The target is mitochondrial glutaredoxin-2 from Macrostomum lignano.

Target sequence: TKFLCSQKIATMASGDTRNWIEEKIASNKVMMFSKSSCPFCTMAKKALDSCGIAYTVEEIEKRKDCSNIQDTLCSMTKSRTVPQVFINGKYIGGGTETKALADQGKLKALVNG

Starting antibody Fv, numbered sequentially along each chain: VH: QVQLVQSGAEVKKPGASVKVSCKASGYTFTRYAIHWVRQAPGQGLEWMGWIRPINNRTNFAQIFQGRVTLTRDTSISTAYMDLNRLKSDDTAVYYCARDRSKMGGPLNYAMDVWGAGTTVTVSS VL: DIQMTQSPSSLSASVGDRVTITCQASQDIIKFLNWYQQQPGKAPKLLIYDATSLETGVPSRFSGSGSGTDFTFTISSLQPEDIGTYYCQQSLDGRTFGGGTKLEIK

Modelled complex:
């Protein structure tokens, strides 16, 4: 739907939010934007845990700028949902994609790359 | 136009060091990683390592650990590759190449824009 | 280390021919495989990324297929400007290039 990835929202007010997101994904080898009660976020965390991979999580549901963060992520990745998982500054997907890479035994190699 | 312009050819003796520069233009240098790849005469391509946009994080192929240093100067949009303790089999063309996916973009490590290469000759 | 075995090492073909080059990975690399062309005296050029995706500006006669360990690169109708060496490159664990396939035009 058009609501999900509006470039206008990200452009209008979000320079600081985009910079913050970029700093997080660049500073952390594995970075996840998450909501703590989200089942797909739990799926991603379990996948990473099962591979022994350290990761940084930003839980966004209680933040005043939660919607702005999701809108900015949408402009970057074409998805507004959580989780959004980044490895070495690059987007790999959400919970389903993270679990698939873990199940294939390939997630650790991507992290170490 | 997106370009990577590399420094000129170098002739070095065994034991010396070389520093190759790679100046970027036509895109936002700070949002893309730079890879370094070499090619010995008559041989294939060999990945050396890469340097990422923020915090100058680097990774190297195992055979280059301890001999190669990758740096960059964002004020002049230039990446550098330093190779020390040169040996004759380091004679090669050295390429810089831009990672196709900008920061936050889809994970892949394809190299979409390449410099023209810098010939380094190591001879006694 | 993931090794990439590329076949054939060289080949000659006529303009208009269909050309097929294969690349085999020593372990499952899913679709983390890229193809490059290097014309004589020039830097490599990205043709295909993620096994099947055609890079912008690359002619549609070039294509890639496969996943897992077996990958194929195809030129549907060979043109004179396609002379050069073609390399596959895995991007799952490190970045390993195949040995190359030298393509000559008869």
């Amino acid at each position: 739907t058009k609501f999900l990835c509006s470039q206008k929202i990200a452009t209008m007010a979000s320079g600081d939010t985009r910079n913050w997101i970029e700093e997080k994904i660049a500073s952390n080898k594995v970075m996840m934007f998450s909501k703590s009660s989200c089942p797909f976020c739990t799926m991603a965390k379990k996948a990473l845990d099962s591979c022994g991979i350290a990761y940084t999580v930003e839980e966004i549901e209680k933040r005043k700028d939660c919607s702005n963060i999701q809108d900015t992520l949408c402009s970057m990745t074409k998805s507004r949902t959580v989780p959004q998982v980044f490895i070495n500054g690059k987007y790999i997907g959400g919970g389903t994609e993270t679990k698939a890479l873990a199940d294939q035994g390939k997630l650790k190699a991507l992290v170490n790359g | 136009q997106v370009q990577l312009v590399q420094s000129g050819a170098e002739v070095k003796k065994p034991g010396a060091s070389v520093k190759v520069s790679c100046k970027a233009s036509g895109y936002t240098f700070t949002r893309y990683a730079i890879h370094w790849v070499r090619q010995a005469p008559g041989q294939g391509l060999e990945w050396m390592g890469w340097i990422r946009p923020i915090n100058n994080r680097t990774n190297f192929a195992q055979i280059f650990q301890g001999r190669v240093t990758l740096t960059r100067d964002t004020s002049i949009s230039t990446a550098y590759m330093d190779l020390n303790r040169l040996k004759s089999d380091d004679t090669a063309v050295y390429y810089c190449a831009r990672d196709r996916s900008k920061m936050g973009g889809p994970l892949n490590y394809a190299m979409d824009v390449w410099g023209a290469g810098t010939t380094v000759t190591v001879s006694s | 280390d993931i090794q990439m075995t590329q076949s054939p090492s060289s080949l000659s073909a006529s303009v208009g021919d269909r050309v097929t080059i294969t690349c085999q990975a020593s372990q499952d690399i899913i679709k983390f495989l890229n193809w490059y062309q290097q014309q004589p005296g020039k830097a490599p050029k990205l043709l295909i990324y993620d096994a099947t995706s055609l890079e912008t500006g690359v002619p549609s006669r070039f294509s890639g297929s496969g996943s897992g360990t077996d990958f194929t690169f195809t030129i549907s109708s060979l043109q004179p400007e396609d002379i050069g060496t073609y390399y596959c490159q895995q991007s799952l664990d490190g970045r390993t290039f195949g040995g190359g396939t030298k393509l000559e035009i008869k």

However plausible they look, all the structures and binding effects here were computed, not measured.

## Design 1

Heavy-chain G105L was paired with light-chain I30L. G105 had made a backbone hydrogen bond with target Y91, while I30 lay against target Q104 and K106.

The modelled interface deteriorated sharply, leaving no reliable pose. Leucine may have crowded the close backbone pairing that glycine allowed, although the two substitutions were not separated.

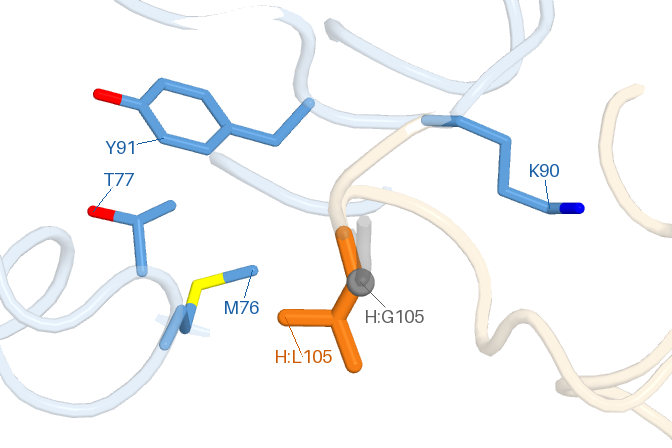
Heavy-chain G105L overlaid on the earlier pose near target M76, T77, K90 and Y91, with the old side chain gray, the new one orange and target residues blue. Dashes in these pictures mark polar contacts in a single prediction; only those that persist from model to model count as bonds in the text.

## Design 2

The sole substitution was heavy-chain N56G, at a CDR-H2 position with no consistent target contact.

The modelled interface improved, and this design became the incumbent. Glycine made no lasting contact either, and hydrogen bonds from heavy-chain R52 to target N88 and heavy-chain S101 to target K90 disappeared. The contacts did not explain the gain; perhaps glycine eased the loop's turn.

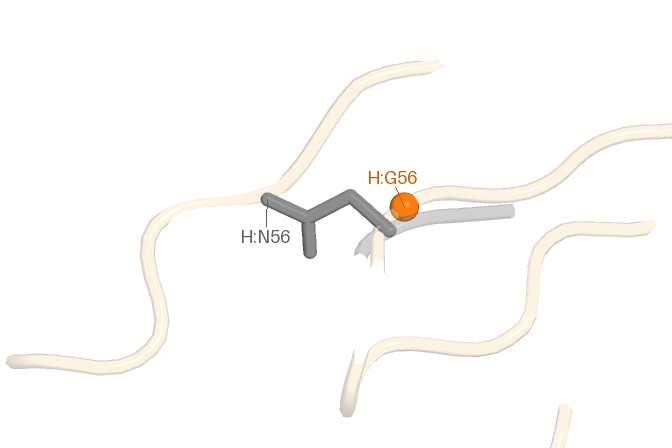
Heavy-chain N56G, with no target residue near enough to draw.

## Design 3

Heavy-chain I54T and P106V came with light-chain L92R. I54 had rested on target A26, P106 had grazed target K90 and Y91, and L92 had lain against target K106 and L110.

No dependable pose emerged, and the modelled interface deteriorated badly. Arginine beside target K106 could have brought charge repulsion, but a more polar residue at heavy-chain 54 or a loop loosened by losing proline could also have contributed.

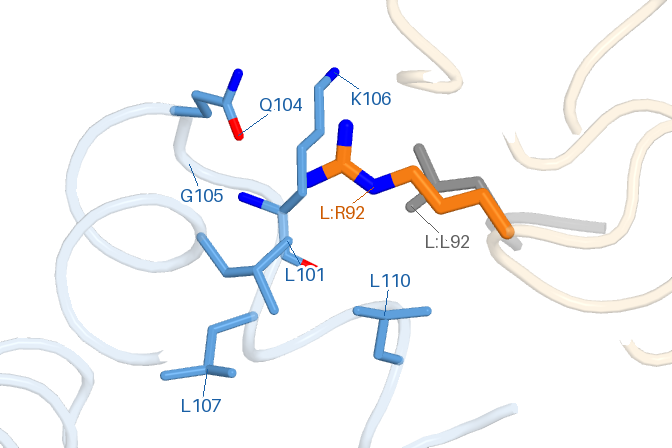
Light-chain L92R overlaid on the earlier pose, near target L101, Q104, K106 and L110.

## Design 4

This design combined heavy-chain R52L, M103N and P106F. On the target, R52 had touched N88, M103 had covered E22 and I25, and P106 had skimmed K90 and Y91.

The modelled interface held roughly level, so the incumbent stayed. L52 and N103 made only faint contact, whereas F106 settled against target T77 and Y91. The ring's new packing may have offset what was lost.

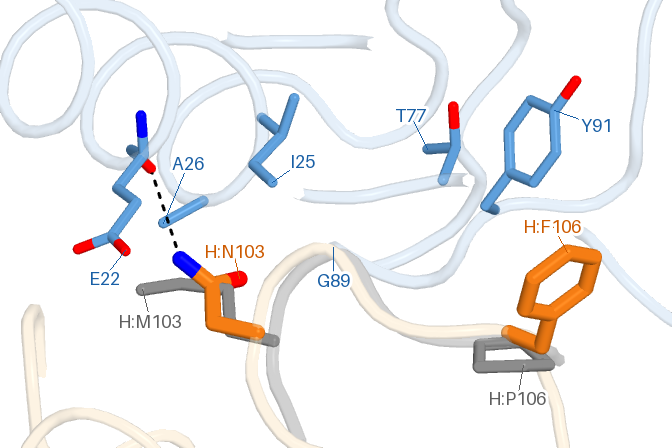
Heavy-chain M103N and P106F near target E22, I25, A26, T77, G89 and Y91.

## Design 5

Heavy-chain I54L was joined by light-chain F32L and L92Y. I54 had contacted target A26, while F32 and L92 shared target L110, with L92 also reaching target K106.

A steep deterioration of the modelled interface followed, with no trustworthy pose. Shrinking one side chain and enlarging the other may have spoiled the fit around target L110, though I54L could not be cleared.

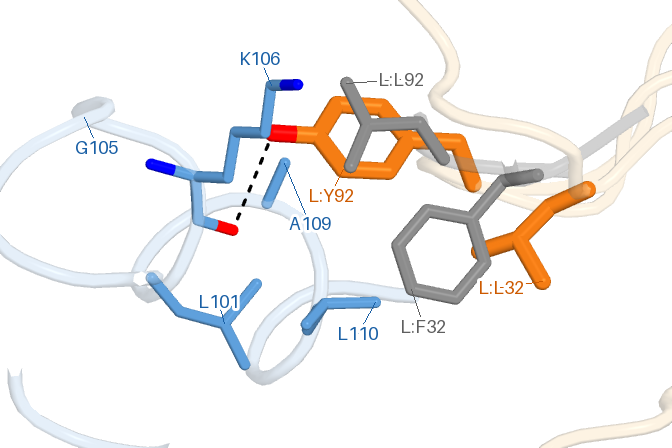
Light-chain L92Y and F32L near target L101, G105, K106, A109 and L110.

## Design 6

Light-chain I30L returned, now with light-chain G94K. I30 had leaned on target Q104 and K106, and G94 had no persistent partner.

This pair improved the modelled interface and was carried forward. L30 kept the same partners, and K94 formed a backbone hydrogen bond with G113, the last residue of the target sequence. Heavy-chain R52 also gained contact with target A26, and heavy-chain L107 with target L110. The new anchor plausibly helped, though neither substitution was tested alone. With I30L tolerated here, G105L became the likelier culprit in design 1.

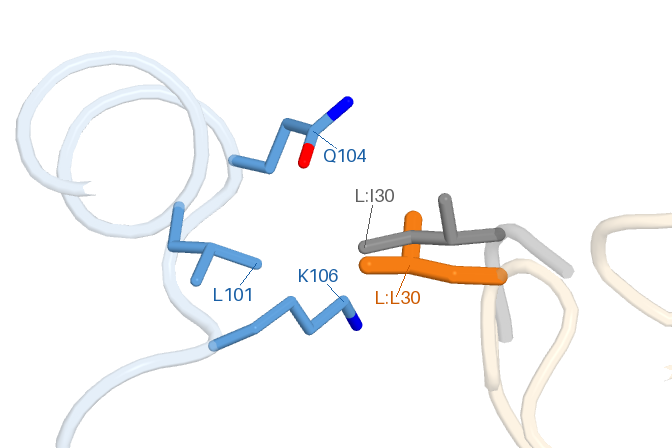
Light-chain I30L beside target L101, Q104 and K106.

## Design 7

Heavy-chain K102R and Y109V accompanied light-chain L92Y. K102 had sat near the similarly charged target R18. Y109 had hydrogen-bonded to target N88 and touched target G113, and L92 had nestled against target K106, A109 and L110.

The modelled interface deteriorated severely, and no pose could be trusted. L92Y, shared with design 5, suggested that a ring fitted poorly against this helix, but either heavy-chain substitution might have added to the damage.

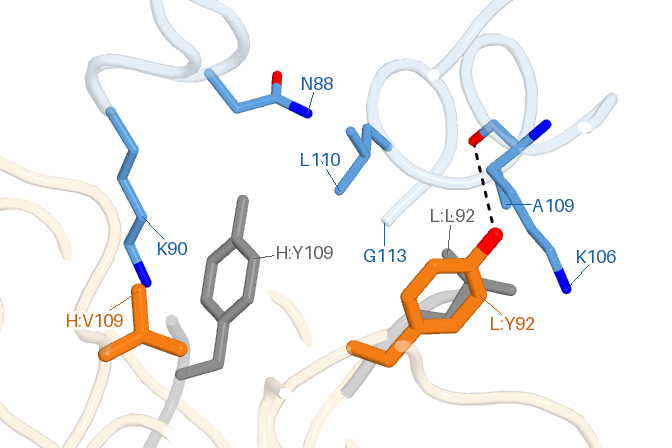
Light-chain L92Y and heavy-chain Y109V near target N88, K90, K106, A109, L110 and G113.

## Design 8

Light-chain D28L was tested alone. D28 had lain against target K106 and hydrogen-bonded to it through its own backbone.

That was enough to make the modelled interface deteriorate drastically, without a credible pose. Leucine could in principle keep a backbone bond, so aspartate probably offered something more, such as negative charge near the lysine or support for the shape of CDR-L1.

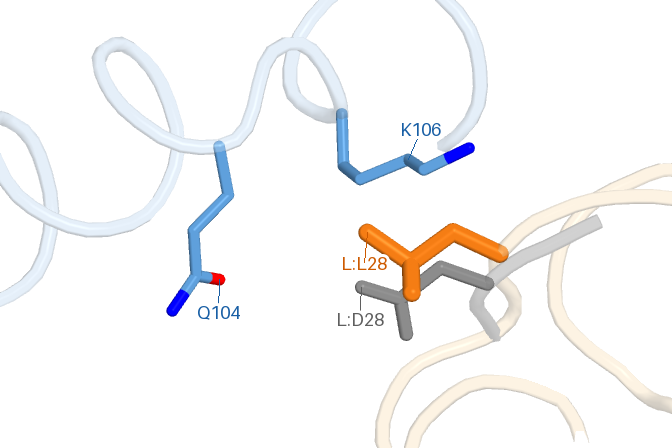
Light-chain D28L beside target Q104 and K106.

## Design 9

Heavy-chain S101T and G104F both fell in CDR-H3. S101 had touched target K90, and G104 had paired backbone to backbone with target G89.

The modelled interface deteriorated greatly. Yet T101 still met K90, and F104 kept the backbone bond while reaching target E22, I25 and M76. Heavy-chain R31 lost its packing with target R18, as did heavy-chain R52 with target A26. The ring may have nudged neighbouring loops out of place, though S101T could have shared the blame.

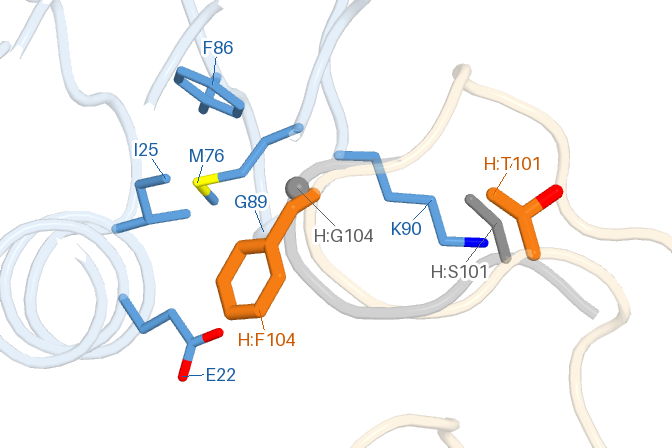
Heavy-chain G104F and S101T among target E22, I25, M76, F86, G89 and K90.

## Design 10

Heavy-chain Y109F was combined with light-chain R95G. Y109 had hydrogen-bonded to target N88 and touched target G113, whose backbone was hydrogen-bonded to R95.

The result was a large deterioration of the modelled interface. F109 only brushed target K90, and G95 had no stable contact. Light-chain D93 also lost its hydrogen bond to target N112. Removing these polar links together may have loosened the hold on the target's end, and glycine may have made CDR-L3 too flexible.

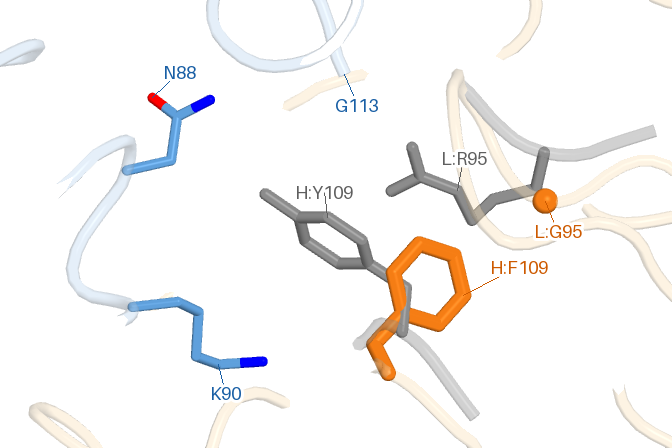
Heavy-chain Y109F and light-chain R95G near target N88, K90 and G113.

## Design 11

The substitutions were heavy-chain R57N and L107T. R57 had touched target S27 and hydrogen-bonded to its backbone. L107 had lain among target I87, K90, I92 and L110, with a backbone bond to target Y91.

Here the modelled interface deteriorated. N57 lost steady contact, T107 barely reached the target, and heavy-chain W50 came away from target N88. Threonine was probably too short and polar for the largely hydrophobic patch, although losing arginine's reach may also have mattered.

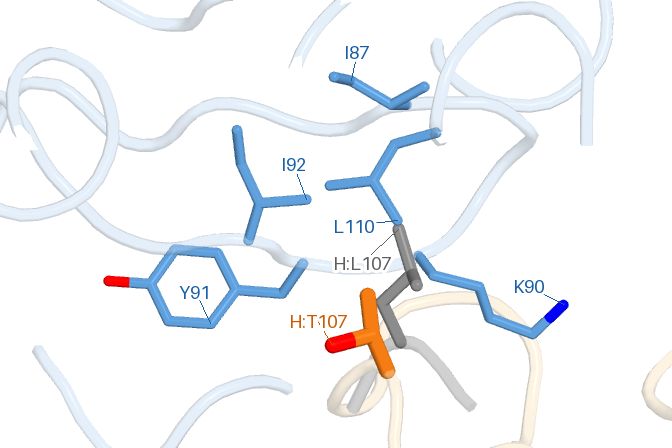
Heavy-chain L107T near target I87, K90, Y91, I92 and L110.

## Design 12

Heavy-chain L107E came with light-chain F32W and R95S. L107 had filled the patch around target I87, I92 and L110, F32 had touched target L110, and R95 had bonded to the backbone of target G113.

The modelled interface deteriorated relative to the incumbent. E107 kept the backbone bond to target Y91 but packed only against I92. W32 added target L101 to its contacts, while S95 scarcely met G113. A charge in the hydrophobic patch was a plausible cost, though it was not isolated.

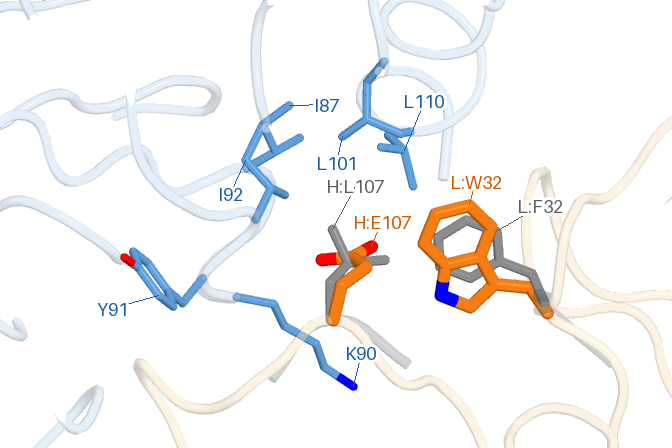
Heavy-chain L107E and light-chain F32W near target I87, K90, Y91, I92, L101 and L110.

## Design 13

Heavy-chain N55V and light-chain R95L each replaced a residue hydrogen-bonded to target backbone, at A26 and G113 respectively.

Little changed in the modelled interface, and the incumbent remained. V55 rested against A26, L95 grazed G113, and heavy-chain I54 picked up target E22. New packing may have compensated for the lost bonds, and R95's bond evidently was not indispensable.

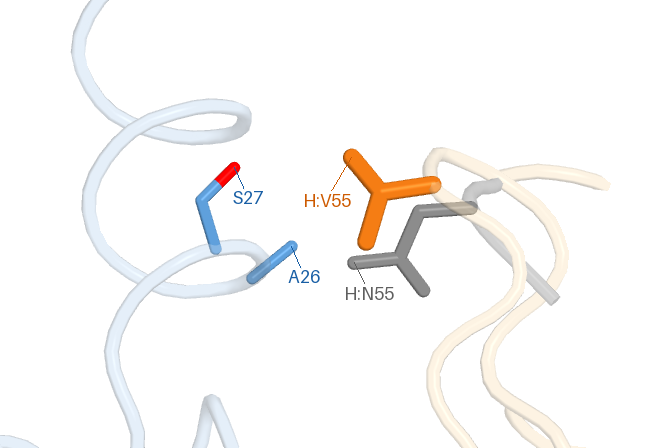
Heavy-chain N55V beside target A26 and S27.

## Design 14

Heavy-chain G104Y was tried with light-chain L92W and K94Q. G104 and K94 had made backbone bonds to target G89 and G113 respectively, and L92 had contacted target K106, A109 and L110.

The modelled interface deteriorated heavily, yielding no convincing pose. Both new rings occupied positions where bulk had accompanied earlier setbacks, so crowding seemed likely, but the substitutions could not be judged individually.

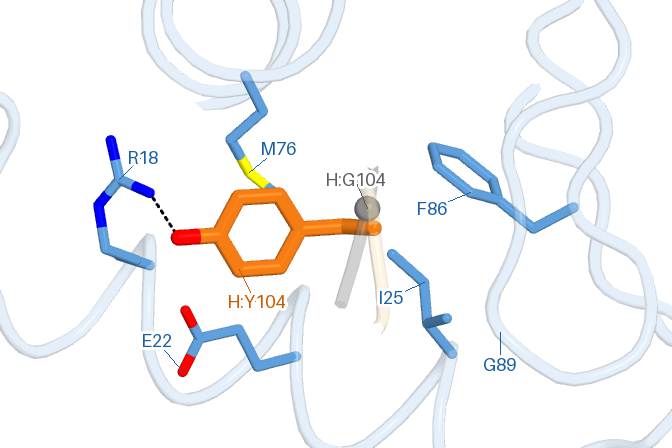
Heavy-chain G104Y near target R18, E22, I25, M76, F86 and G89.

## Design 15

Heavy-chain R52I, S101G and Y109L were made together. R52 had hydrogen-bonded to the backbone of target A26 and N88, S101 had touched target K90, and Y109 had bonded to target N88 and contacted target G113.

With these, the modelled interface improved, giving a new incumbent. I52 and L109 touched the target only lightly, but G101 made a backbone hydrogen bond to K90, and heavy-chain I54 spread across target E22, E23 and A26. Smaller side chains may have let the loops settle closer, though no single substitution could be credited. Y109's hydrogen bond proved dispensable here, so its loss alone was unlikely to explain designs 7 and 10.

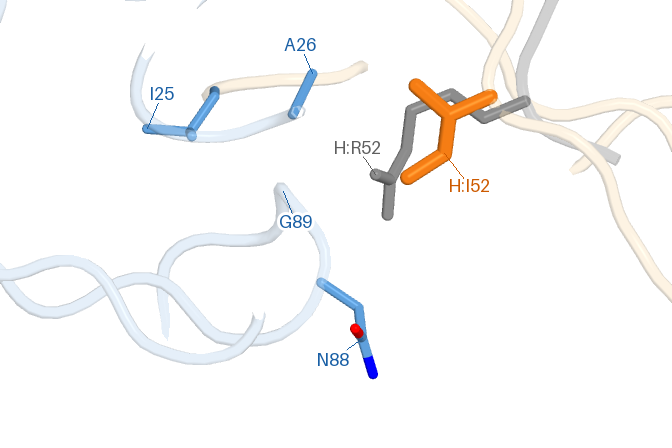
Heavy-chain R52I near target I25, A26, N88 and G89.

## What this target wants

Design 15 was the best overall, with a confidently modelled interface that was much improved over the start. It carried heavy-chain R52I, N56G, S101G and Y109L, plus light-chain I30L and G94K.

Final sequences: VH: QVQLVQSGAEVKKPGASVKVSCKASGYTFTRYAIHWVRQAPGQGLEWMGWIIPINGRTNFAQIFQGRVTLTRDTSISTAYMDLNRLKSDDTAVYYCARDRGKMGGPLNLAMDVWGAGTTVTVSS VL: DIQMTQSPSSLSASVGDRVTITCQASQDILKFLNWYQQQPGKAPKLLIYDATSLETGVPSRFSGSGSGTDFTFTISSLQPEDIGTYYCQQSLDKRTFGGGTKLEIK

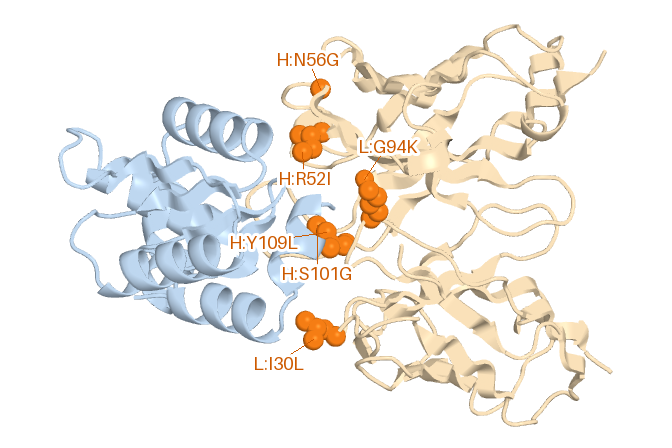
The final complex, with the target pale blue, the binder pale orange and side chains that differ from the start as orange spheres.

The predictions favored a compact CDR-H3 pairing its backbone with target G89 and Y91. That meant glycines at heavy-chain 104 and 105, leucine at heavy-chain 107 against target I92, and heavy-chain D99 in a salt bridge with target K90. The best model also had heavy-chain R31 pairing with target E22, hydrophobic heavy-chain I54 on the same helix, and the long heavy-chain R57 reaching target A26 and N88.

On the light chain, the predictions favored D28 beside target K106, with hydrophobic L30, F32 and L92 along the target's Q104 to L110 stretch. Light-chain D93, K94 and R95 held target N112 and G113.

The clearest thing to avoid was light-chain D28L, the only harmful substitution tested alone. Combined substitutions also cautioned against bulk at heavy-chain 104 or 105, polar residues at heavy-chain 107, and arginine or aromatic rings at light-chain 92.